The target is a reverse transcriptase zinc-binding domain-containing protein from Cannabis sativa. Its binding site is a mostly helical surface that mixes aromatic, aliphatic and charged side chains.

Target sequence: MFSNPQARKPWSKEVWARLNTPKHSVIFWLTMLNRLKKKDRLMKMGIKVQETCCLCDEYKENIQHLFFECKTTSHWPDEIKSWLGWKAKATNMQQLVRWIEKAKVSKFKKQVFSAAVAAIVYSSWKARNQLIWQQEQINQRQVVCDIKWSLRTRINVVLPKKISNVDREWFFAL

The starting design is a three-helix minibinder of 63 residues: QLTIAERKKIIEELLIKLEKVMEKSKKSGNSKEDYKEYMKLMDELFEHIDFPFMIKIIEKNNQ

Predicted starting complex, target first:
């Protein structure tokens, strides 16, 4: 029998995965909490609220839009997935988190994928801040490079002692 | 040294303050002064939320 992941906050394992950069996890957590609050508020009021995204001027700015839909930011997950050899096809964060939990890959790879999601979420938050408050333009290529660098750097520092030679060779080839 | 309950209370208060600053910032047109306040609260939040604390909360809830 499958357990009910909704009763146990299904995203908590990925948000607090041990290979995540700590600040990335905090931003990821706030993003997930903020989405839950907005949904409850809108449903209670029975009102549809739509705000345009400051990065693409199309849809409400939230993690669903920034990660999967925004013309400006949705390419970042695709590039990082390609770099990691990660073939997940998900259209929302709940599907992506479920994919990581059920994937037939090593625990180490699952943790790297979680760290990548957290890094992308953090970079989306940072880019929003640069545009809204600092009025700075976003260098798309630099964002992807920074994500790759932060992942390599973090995971090297906290590398698990017991990973397979296959996982070690895979990670160090990145 | 703060207990888990004390840290949770501080975090909850920070989240309330962050929500208020974000609402204020939208009304004020996202001023640089509001950004400084937002980042001050975010830095404080980063100090109180770390992996040892969250692991303890997750482990305690599983017991």
């Amino acid at each position: 029998m499958f357990s009910n992941p909704q009763a146990r906050k299904p995203w908590s394992k990925e948000v607090w995965a041990r290979l995540n950069t700590p600040k990335h996890s905090v931003i990821f957590w706030l993003t997930m909490l903020n989405r839950l609050k907005k949904k409850d508020r809108l449903m209670k009021m029975g009102i549809k609220v739509q705000e345009t995204c400051c990065l693409c001027d199309e849809y409400k700015e939230n993690i669903q839009h920034l990660f999967f839909e925004c013309k400006t930011t949705s390419h970042w997950p695709d590039e990082i997935k390609s770099w990691l050899g990660w073939k997940a096809k998900a259209t929302n964060m709940q599907q992506l988190v479920r994919w990581i939990e059920k994937a037939k890959v090593s625990k180490f790879k699952k943790q790297v994928f979680s760290a990548a999601v957290a890094a992308i979420v953090y970079s989306s938050w940072k880019a929003r801040n640069q545009l809204i408050w600092q009025q700075e333009q976003i260098n798309q290529r630099q964002v992807v490079c920074d994500i790759k660098w932060s992942l390599r750097t973090r995971i090297n520092v906290v590398l698990p002692k017991k990973i397979s030679n296959v996982d070690r060779e895979w990670f160090f080839a990145l | 040294q703060l207990t888990i309950a004390e840290r949770k209370k501080i975090i909850e208060e920070l989240l309330i303050k962050l929500e208020k600053v974000m609402e204020k910032s939208k009304k004020s047109g996202n001023s640089k002064e509001d950004y400084k306040e937002y980042m001050k609260l975010m830095d404080e939040l980063f100090e109180h939320i770390d992996f040892p604390f969250m692991i303890k909360i997750i482990e305690k809830n599983n017991q």

All structures and binding changes described here are computational predictions rather than experimental observations. Each step mutates the best design so far and is compared with it, and mutated positions always belong to the binder.

The first step changes S to T at position 31 and F to Y at position 51, and predicted binding stays about the same. Either residue at 31 only grazes target W133. Binder F51 lies against target W16, R18, N20, P22 and S25, whereas tyrosine keeps only R18. A new contact between binder M54 and target P22 may offset the loss. The starting design stays.

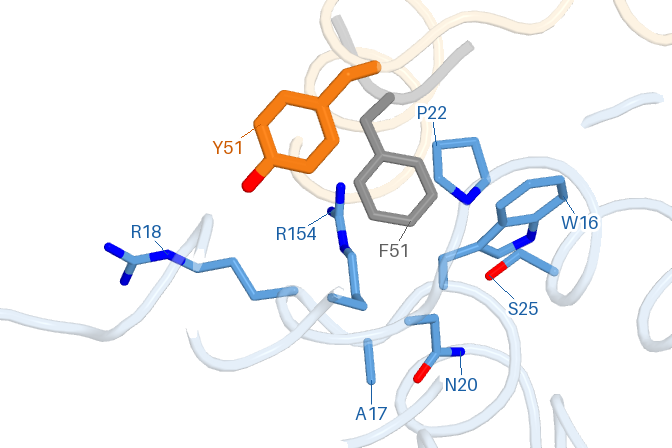
F to Y at position 51, with the old side chain gray, the new one orange, and target residues including W16, R18 and P22 blue. Dashes in these pictures mark polar contacts in a single prediction; a bond that most other predictions lack is treated as absent in the text.

The next step combines I to V at position 11, M to W at position 42, I to V at position 55 and K to E at position 60. Predicted binding improves. In the second helix, binder M42 touches target L30 and W125; tryptophan keeps both and adds I27, M45 and V49, with the binder in a different pose. Binder V55 reaches target F2, V11 has no lasting contact, and E60 sits near the like charge of target D40. The large indole plausibly fills a hydrophobic patch, although its contribution is not isolated. All four mutations are carried forward.

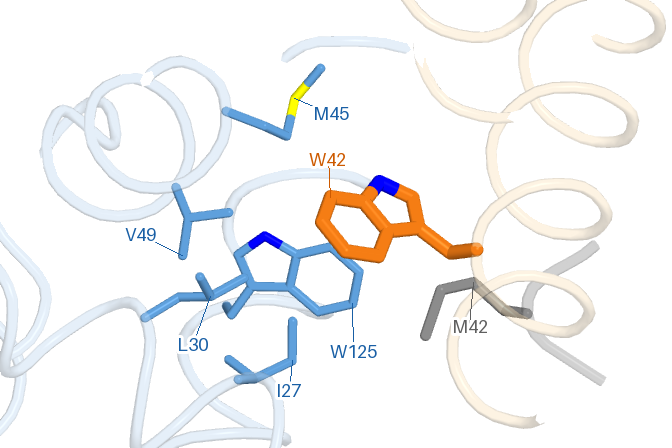
M to W at position 42, among target I27, L30, M45, V49 and W125.

With E to D at position 19, the binder is predicted to fall far below the best design so far. Binder E19, in the first helix, forms a salt bridge with target R41, while aspartate only brushes target M45. The pose shifts, and binder E12, L15 and I16 lose packing against target R41 or L42. Since the charge is unchanged, the likely cause is reach: aspartate is one methylene shorter. Glutamate stays.

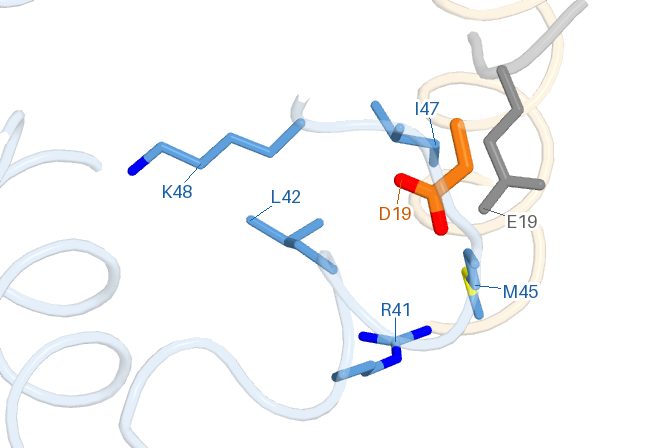
E to D at position 19, near target R41, L42 and M45.

Changing L to A at position 18, K to L at position 32, Y to F at position 38 and I to E at position 57 gives a large predicted regression. Alanine loses the leucine's contact with target M45, and glutamate loses the isoleucine's with target M43. Binder F38 still meets target W133, and position 32 has little contact to lose. The pose shifts and the first helix sheds further packing, so lost hydrophobic contact is a reasonable explanation. The set is discarded.

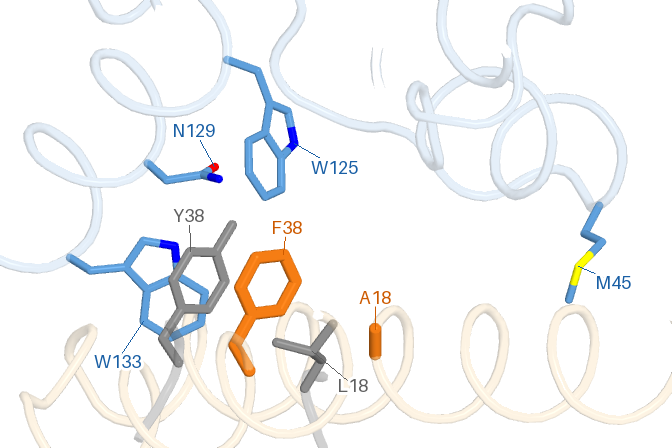
Y to F at position 38 and L to A at position 18, with target M45, W125, N129 and W133.

Predicted binding after L to S at position 15, Y to F at position 38, I to L at position 49 and N to D at position 61 is reduced. Binder L15 covers target R41, L42 and M45, but the small, polar serine retains only R41. Binder N61 donates a hydrogen bond to the backbone of target K37; aspartate loses it and brings a negative charge near target D40. Positions 38 and 49 keep their partners, which makes the other two likelier causes. None is kept.

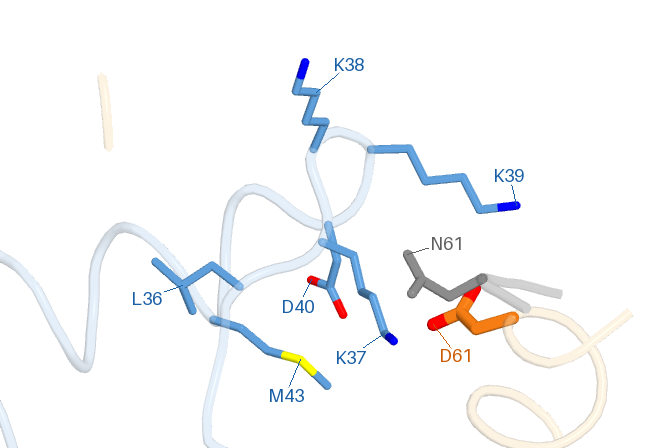
N to D at position 61, beside target K37, D40 and M43.

With L to A at position 15, W to Y at position 42, F to W at position 51 and N to L at position 61, the design is expected to bind far less well. No reliable pose emerges, so the new contacts are unknown. Binder L15 and W42 both have broad hydrophobic contacts, sharing target M45, and shrinking them together may undermine the interface. The variant is dropped.

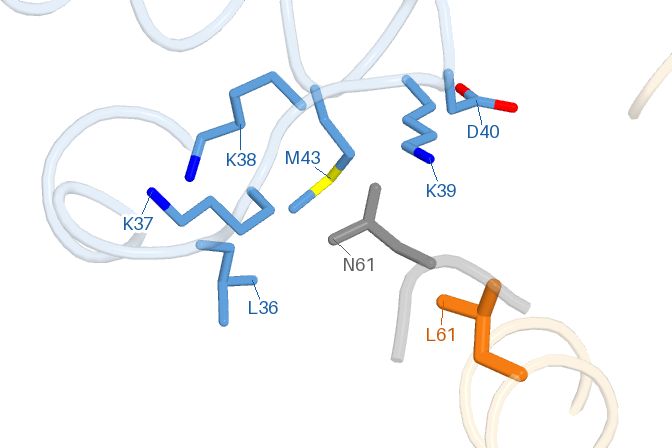
N to L at position 61, laid onto the earlier design's pose near target K37, D40 and M43.

Pairing N to F at position 30 with N to L at position 61 yields a predicted improvement on the best design so far. In the loop after the first helix, binder N30 hydrogen-bonds to the backbone of target I132 and touches W133; phenylalanine packs against both. Binder L61 gives up the asparagine's hydrogen bond and lies along target K37, D40 and M43. Added nonpolar contact apparently outweighs the lost polar bonds, though the two effects cannot be separated. Both are carried forward, including a leucine just rejected in other company.

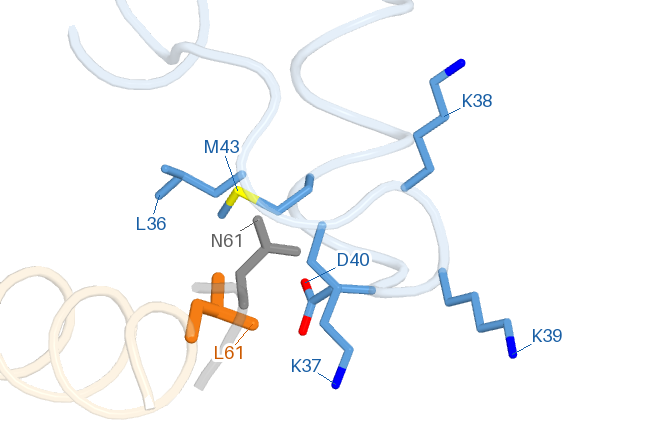
N to L at position 61, with target K37, D40 and M43.

After M to E at position 22, S to R at position 25, F to L at position 30 and L to Y at position 61, computed binding is greatly reduced. Binder M22 rests against target K48, whereas glutamate only skims target W133 in a shifted pose. Binder R25 and L30 still touch W133, but position 30 loses target I132, and binder Y61 trades target K37 and D40 for L36. With so many contacts rearranged, no single cause stands out, and the set is rejected.

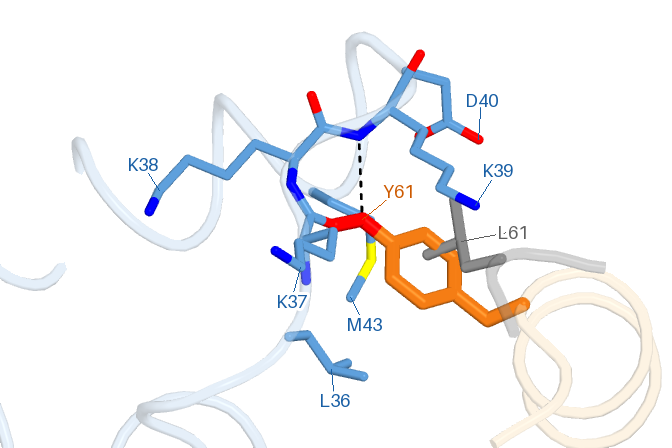
L to Y at position 61, near target L36, K37, D40 and M43.

A variant carrying Y to I at position 35, Y to I at position 38, E to L at position 59 and L to N at position 61 is predicted to underperform by a wide margin. It cannot be placed on the target with confidence. In the parent design, binder Y35 spans target N129, Q130, W133 and Q134, Y38 also meets W133, and E59 touches target Q6. Branched isoleucines may be poor substitutes for two flat rings, and position 61 also reverts to its starting residue. Nothing is retained.

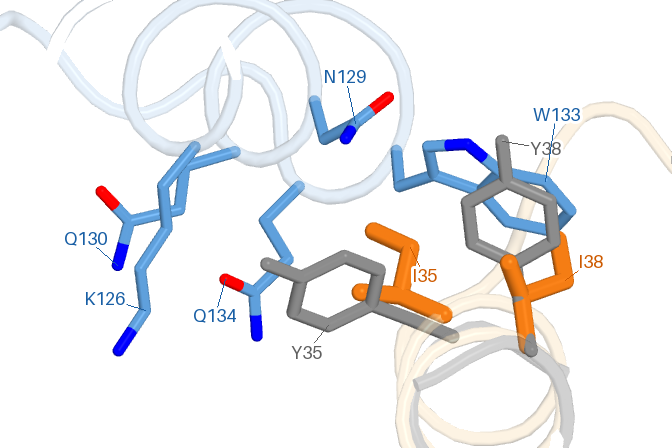
Y to I at positions 35 and 38, laid onto the earlier design's pose beside target N129, Q130, W133 and Q134.

The following step makes I to W at position 16, V to E at position 21, F to Q at position 46 and I to K at position 57, and the prediction is a large regression. The pose is uncertain, leaving only the old contacts as evidence. Binder F46 sits among target K23, V26, I27, Y122 and W125, a largely nonpolar setting that probably suits glutamine poorly. A charge facing target W133 from position 21, or extra bulk facing target R41 from position 16, could also cost. The variant is set aside.

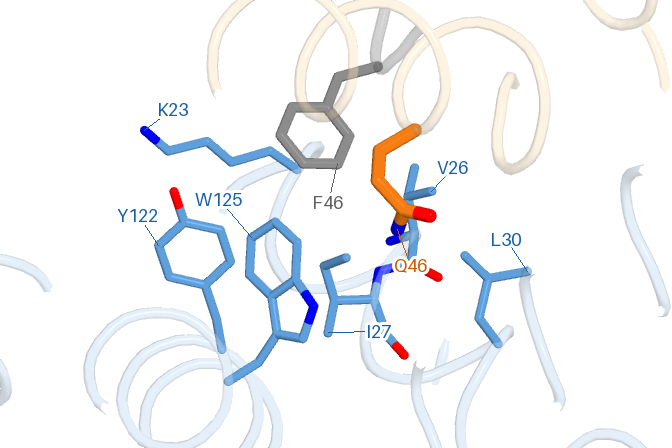
F to Q at position 46, laid onto the earlier design's pose among target K23, V26, I27, Y122 and W125.

Modelled binding after E to W at position 12, Y to F at position 35, D to L at position 50 and F to L at position 53 drops sharply. There is no dependable pose to inspect. Tryptophan cannot reproduce the salt bridge from binder E12 to target R41, and phenylalanine removes the hydroxyl of binder Y35 near target N129, Q130 and Q134. Either may matter more than positions 50 and 53, which scarcely touch the target. All four are discarded.

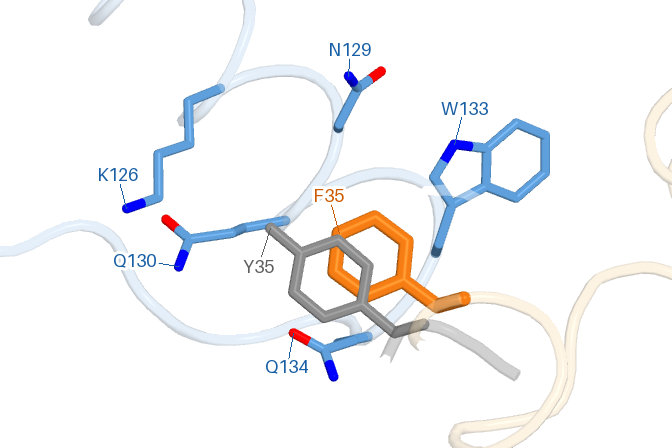
Y to F at position 35, with target N129, Q130, W133 and Q134.

With I to Y at position 57, the binder is predicted to outbind the best design so far. The isoleucine, in the third helix, hardly reaches target M43. Tyrosine packs against target D40, L42 and M43 and forms a hydrogen bond with D40. This gain belongs to one mutation, probably because the ring suits the nonpolar side chains while the hydroxyl suits the neighbouring acid. Y57 is carried forward.

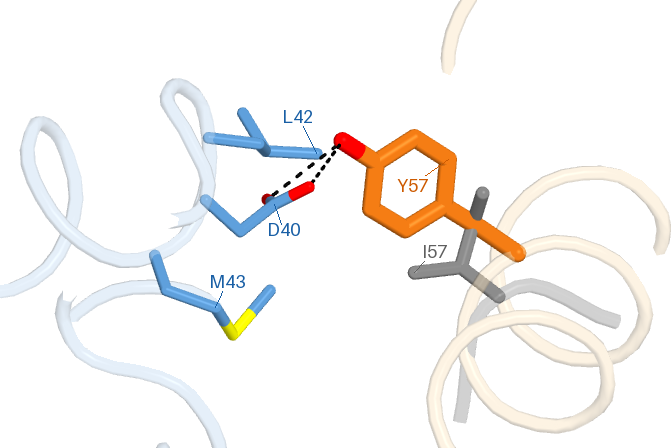
I to Y at position 57, beside target D40, L42 and M43.

Introducing E to Y at position 12, S to Y at position 31, Y to V at position 38 and F to L at position 51 brings a large computed regression. The model finds no convincing placement. Plausible costs include the salt bridge from binder E12 to target R41, and the aromatic contacts of binder Y38 and F51 with target W133 and W16, respectively. Binder S31 has only a marginal contact to begin with. The set is dropped.

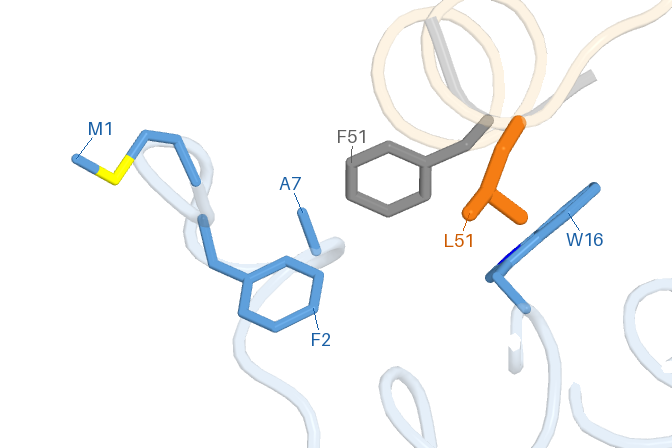
F to L at position 51, laid onto the earlier design's pose near target F2, A7 and W16.

Predicted binding after E to Q at position 19, F to Y at position 30, I to Y at position 49 and I to N at position 58 is much weaker. Neutral glutamine loses the salt bridge to target R41, and the first helix loses packing as the pose shifts. Binder Y49 keeps target V26 and W29 but loses L42, while N58 gives up most of the isoleucine's contact with target Q6 and W29. Binder Y30 keeps the same partners. The resemblance to the earlier aspartate result points to position 19 without isolating it. None is kept.

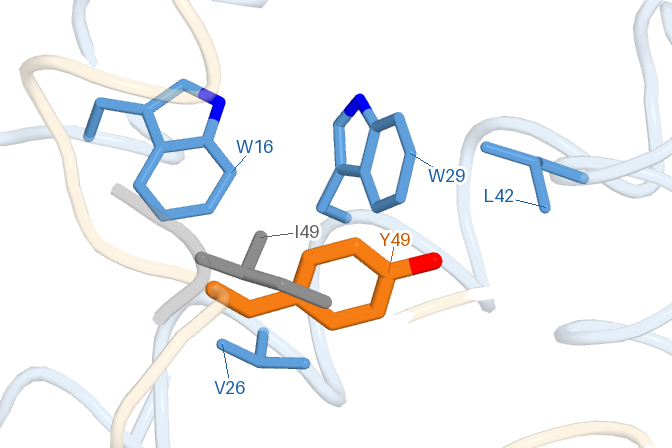
I to Y at position 49, among target W16, V26, W29 and L42.

With E to D at position 19, F to Y at position 30, D to T at position 50 and F to P at position 51, the binder is expected to fare far worse. The pose shifts, and both binder salt bridges to target R41, from positions 12 and 19, disappear. Binder P51 meets target P22 instead of W16, while contacts at positions 30 and 50 change little. Aspartate at 19 is damaging alone in an earlier design, so it may explain much of this loss. The variant is rejected.

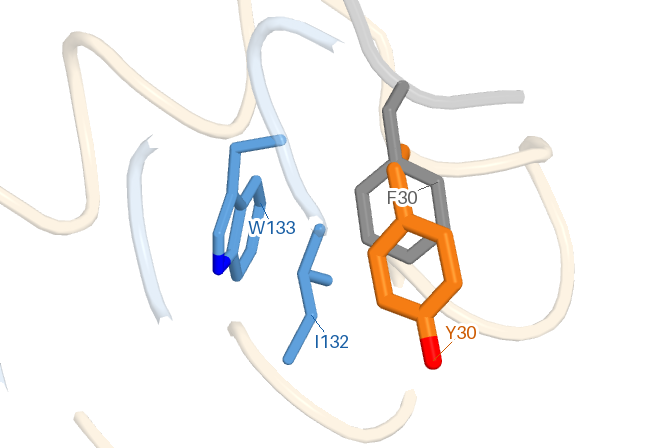
F to Y at position 30, next to target I132 and W133.

The single mutation L to E at position 18 is a predicted regression from the best design so far. Glutamate still touches target M45, as leucine does, and adds a salt bridge with target K48. However, binder M22 moves from K48 to target W133, and binder W42 loses target V49. The new ion pair may not repay the disturbed packing and the cost of putting a charge beside methionine. Leucine stays.

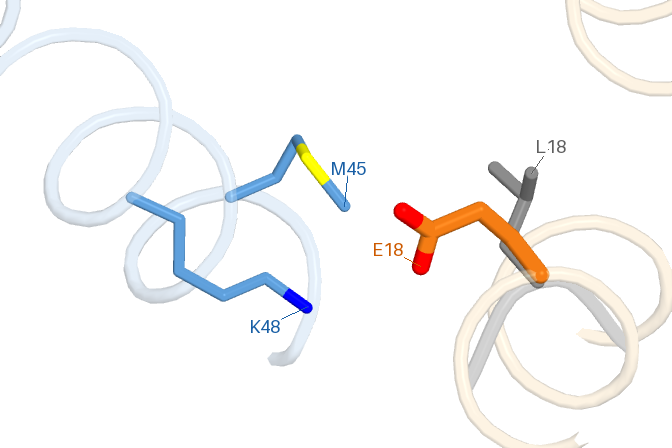
L to E at position 18, with target M45 and K48.

After D to L at position 34, W to Q at position 42, Y to I at position 57 and I to L at position 58, computed binding falls steeply. No trustworthy pose is available. Glutamine is unlikely to fill the space binder W42 occupies between target L30, M45 and W125, and isoleucine at 57 undoes an isolated gain. The effects at position 34, facing target W133, and position 58, facing target Q6 and W29, remain unresolved. The set is discarded.

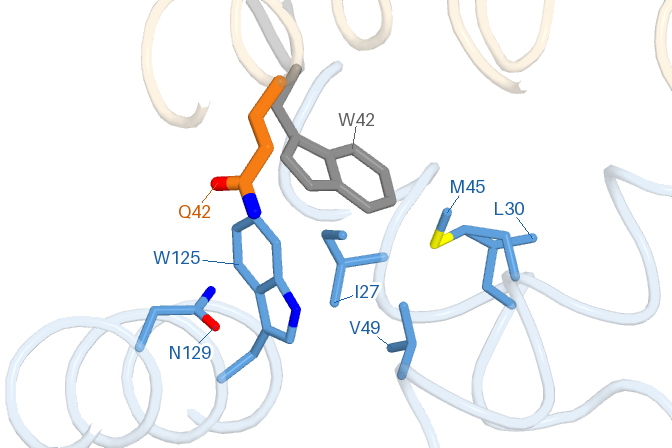
W to Q at position 42, laid onto the earlier design's pose among target I27, L30, M45, V49 and W125.

With S to V at position 31 and Y to Q at position 38, the binder is predicted to underperform the best design so far. Valine loses the serine's faint contact with target W133. Glutamine still touches that tryptophan, as tyrosine does, but binder V21 no longer reaches it. A flexible amide probably supports the packing around the indole less well than an aromatic ring. Neither mutation is kept.

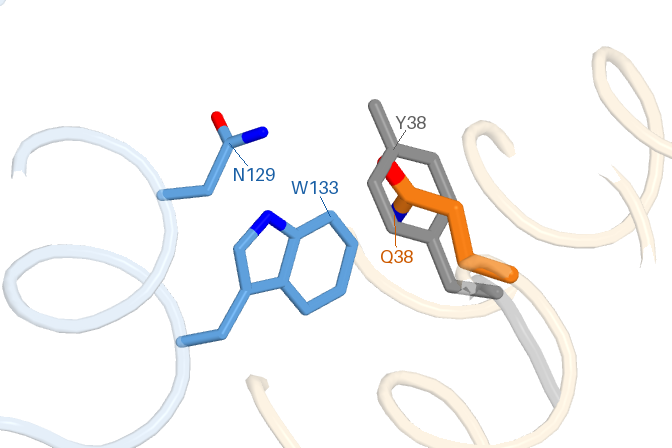
Y to Q at position 38, beside target N129 and W133.

The best design overall is the one produced by I to Y at position 57, and it is predicted to bind far better than the start. It also carries V11, F30, W42, V55, E60 and L61 from the earlier accepted steps.

Final sequence: QLTIAERKKIVEELLIKLEKVMEKSKKSGFSKEDYKEYMKLWDELFEHIDFPFMVKYIEELNQ

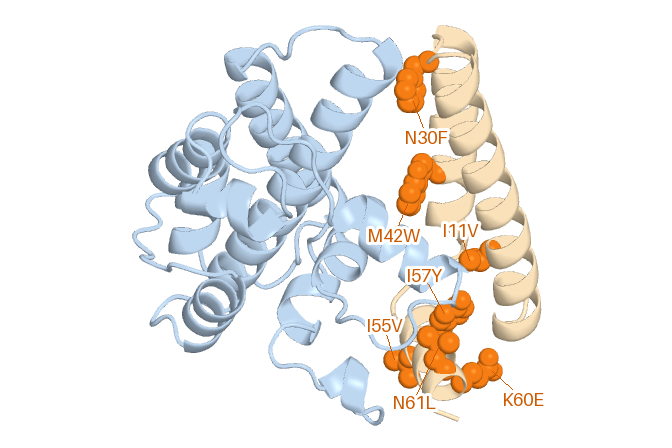
The final complex, with the target pale blue, the binder pale orange, and side chains that differ from the start as orange spheres.

For this target, the predictions favor a large hydrophobic centre on the binder's second helix. Binder W42 and F46 together cover target V26, I27, L30, M45 and W125, flanked by the aliphatic binder residues L15, L18 and I49. Around target W133, they favor aromatic rings at binder positions 30, 35 and 38. Target R41 is best served by glutamates at binder positions 12 and 19, with direct evidence that length matters at 19. On the third helix, the preferred binder residues are Y57, which packs against and hydrogen-bonds to target D40, L61 beside target M43, and the nonpolar F51, M54 and I58 over target W16 and W29.

The predictions disfavor shortening binder E19 or replacing L18 with glutamate, even when that creates a salt bridge. Less certainly, because these mutations come in groups, they also disfavor small or polar residues at binder positions 15, 42 and 46, an acid at position 61 near target D40, and removal of the rings that surround target W133.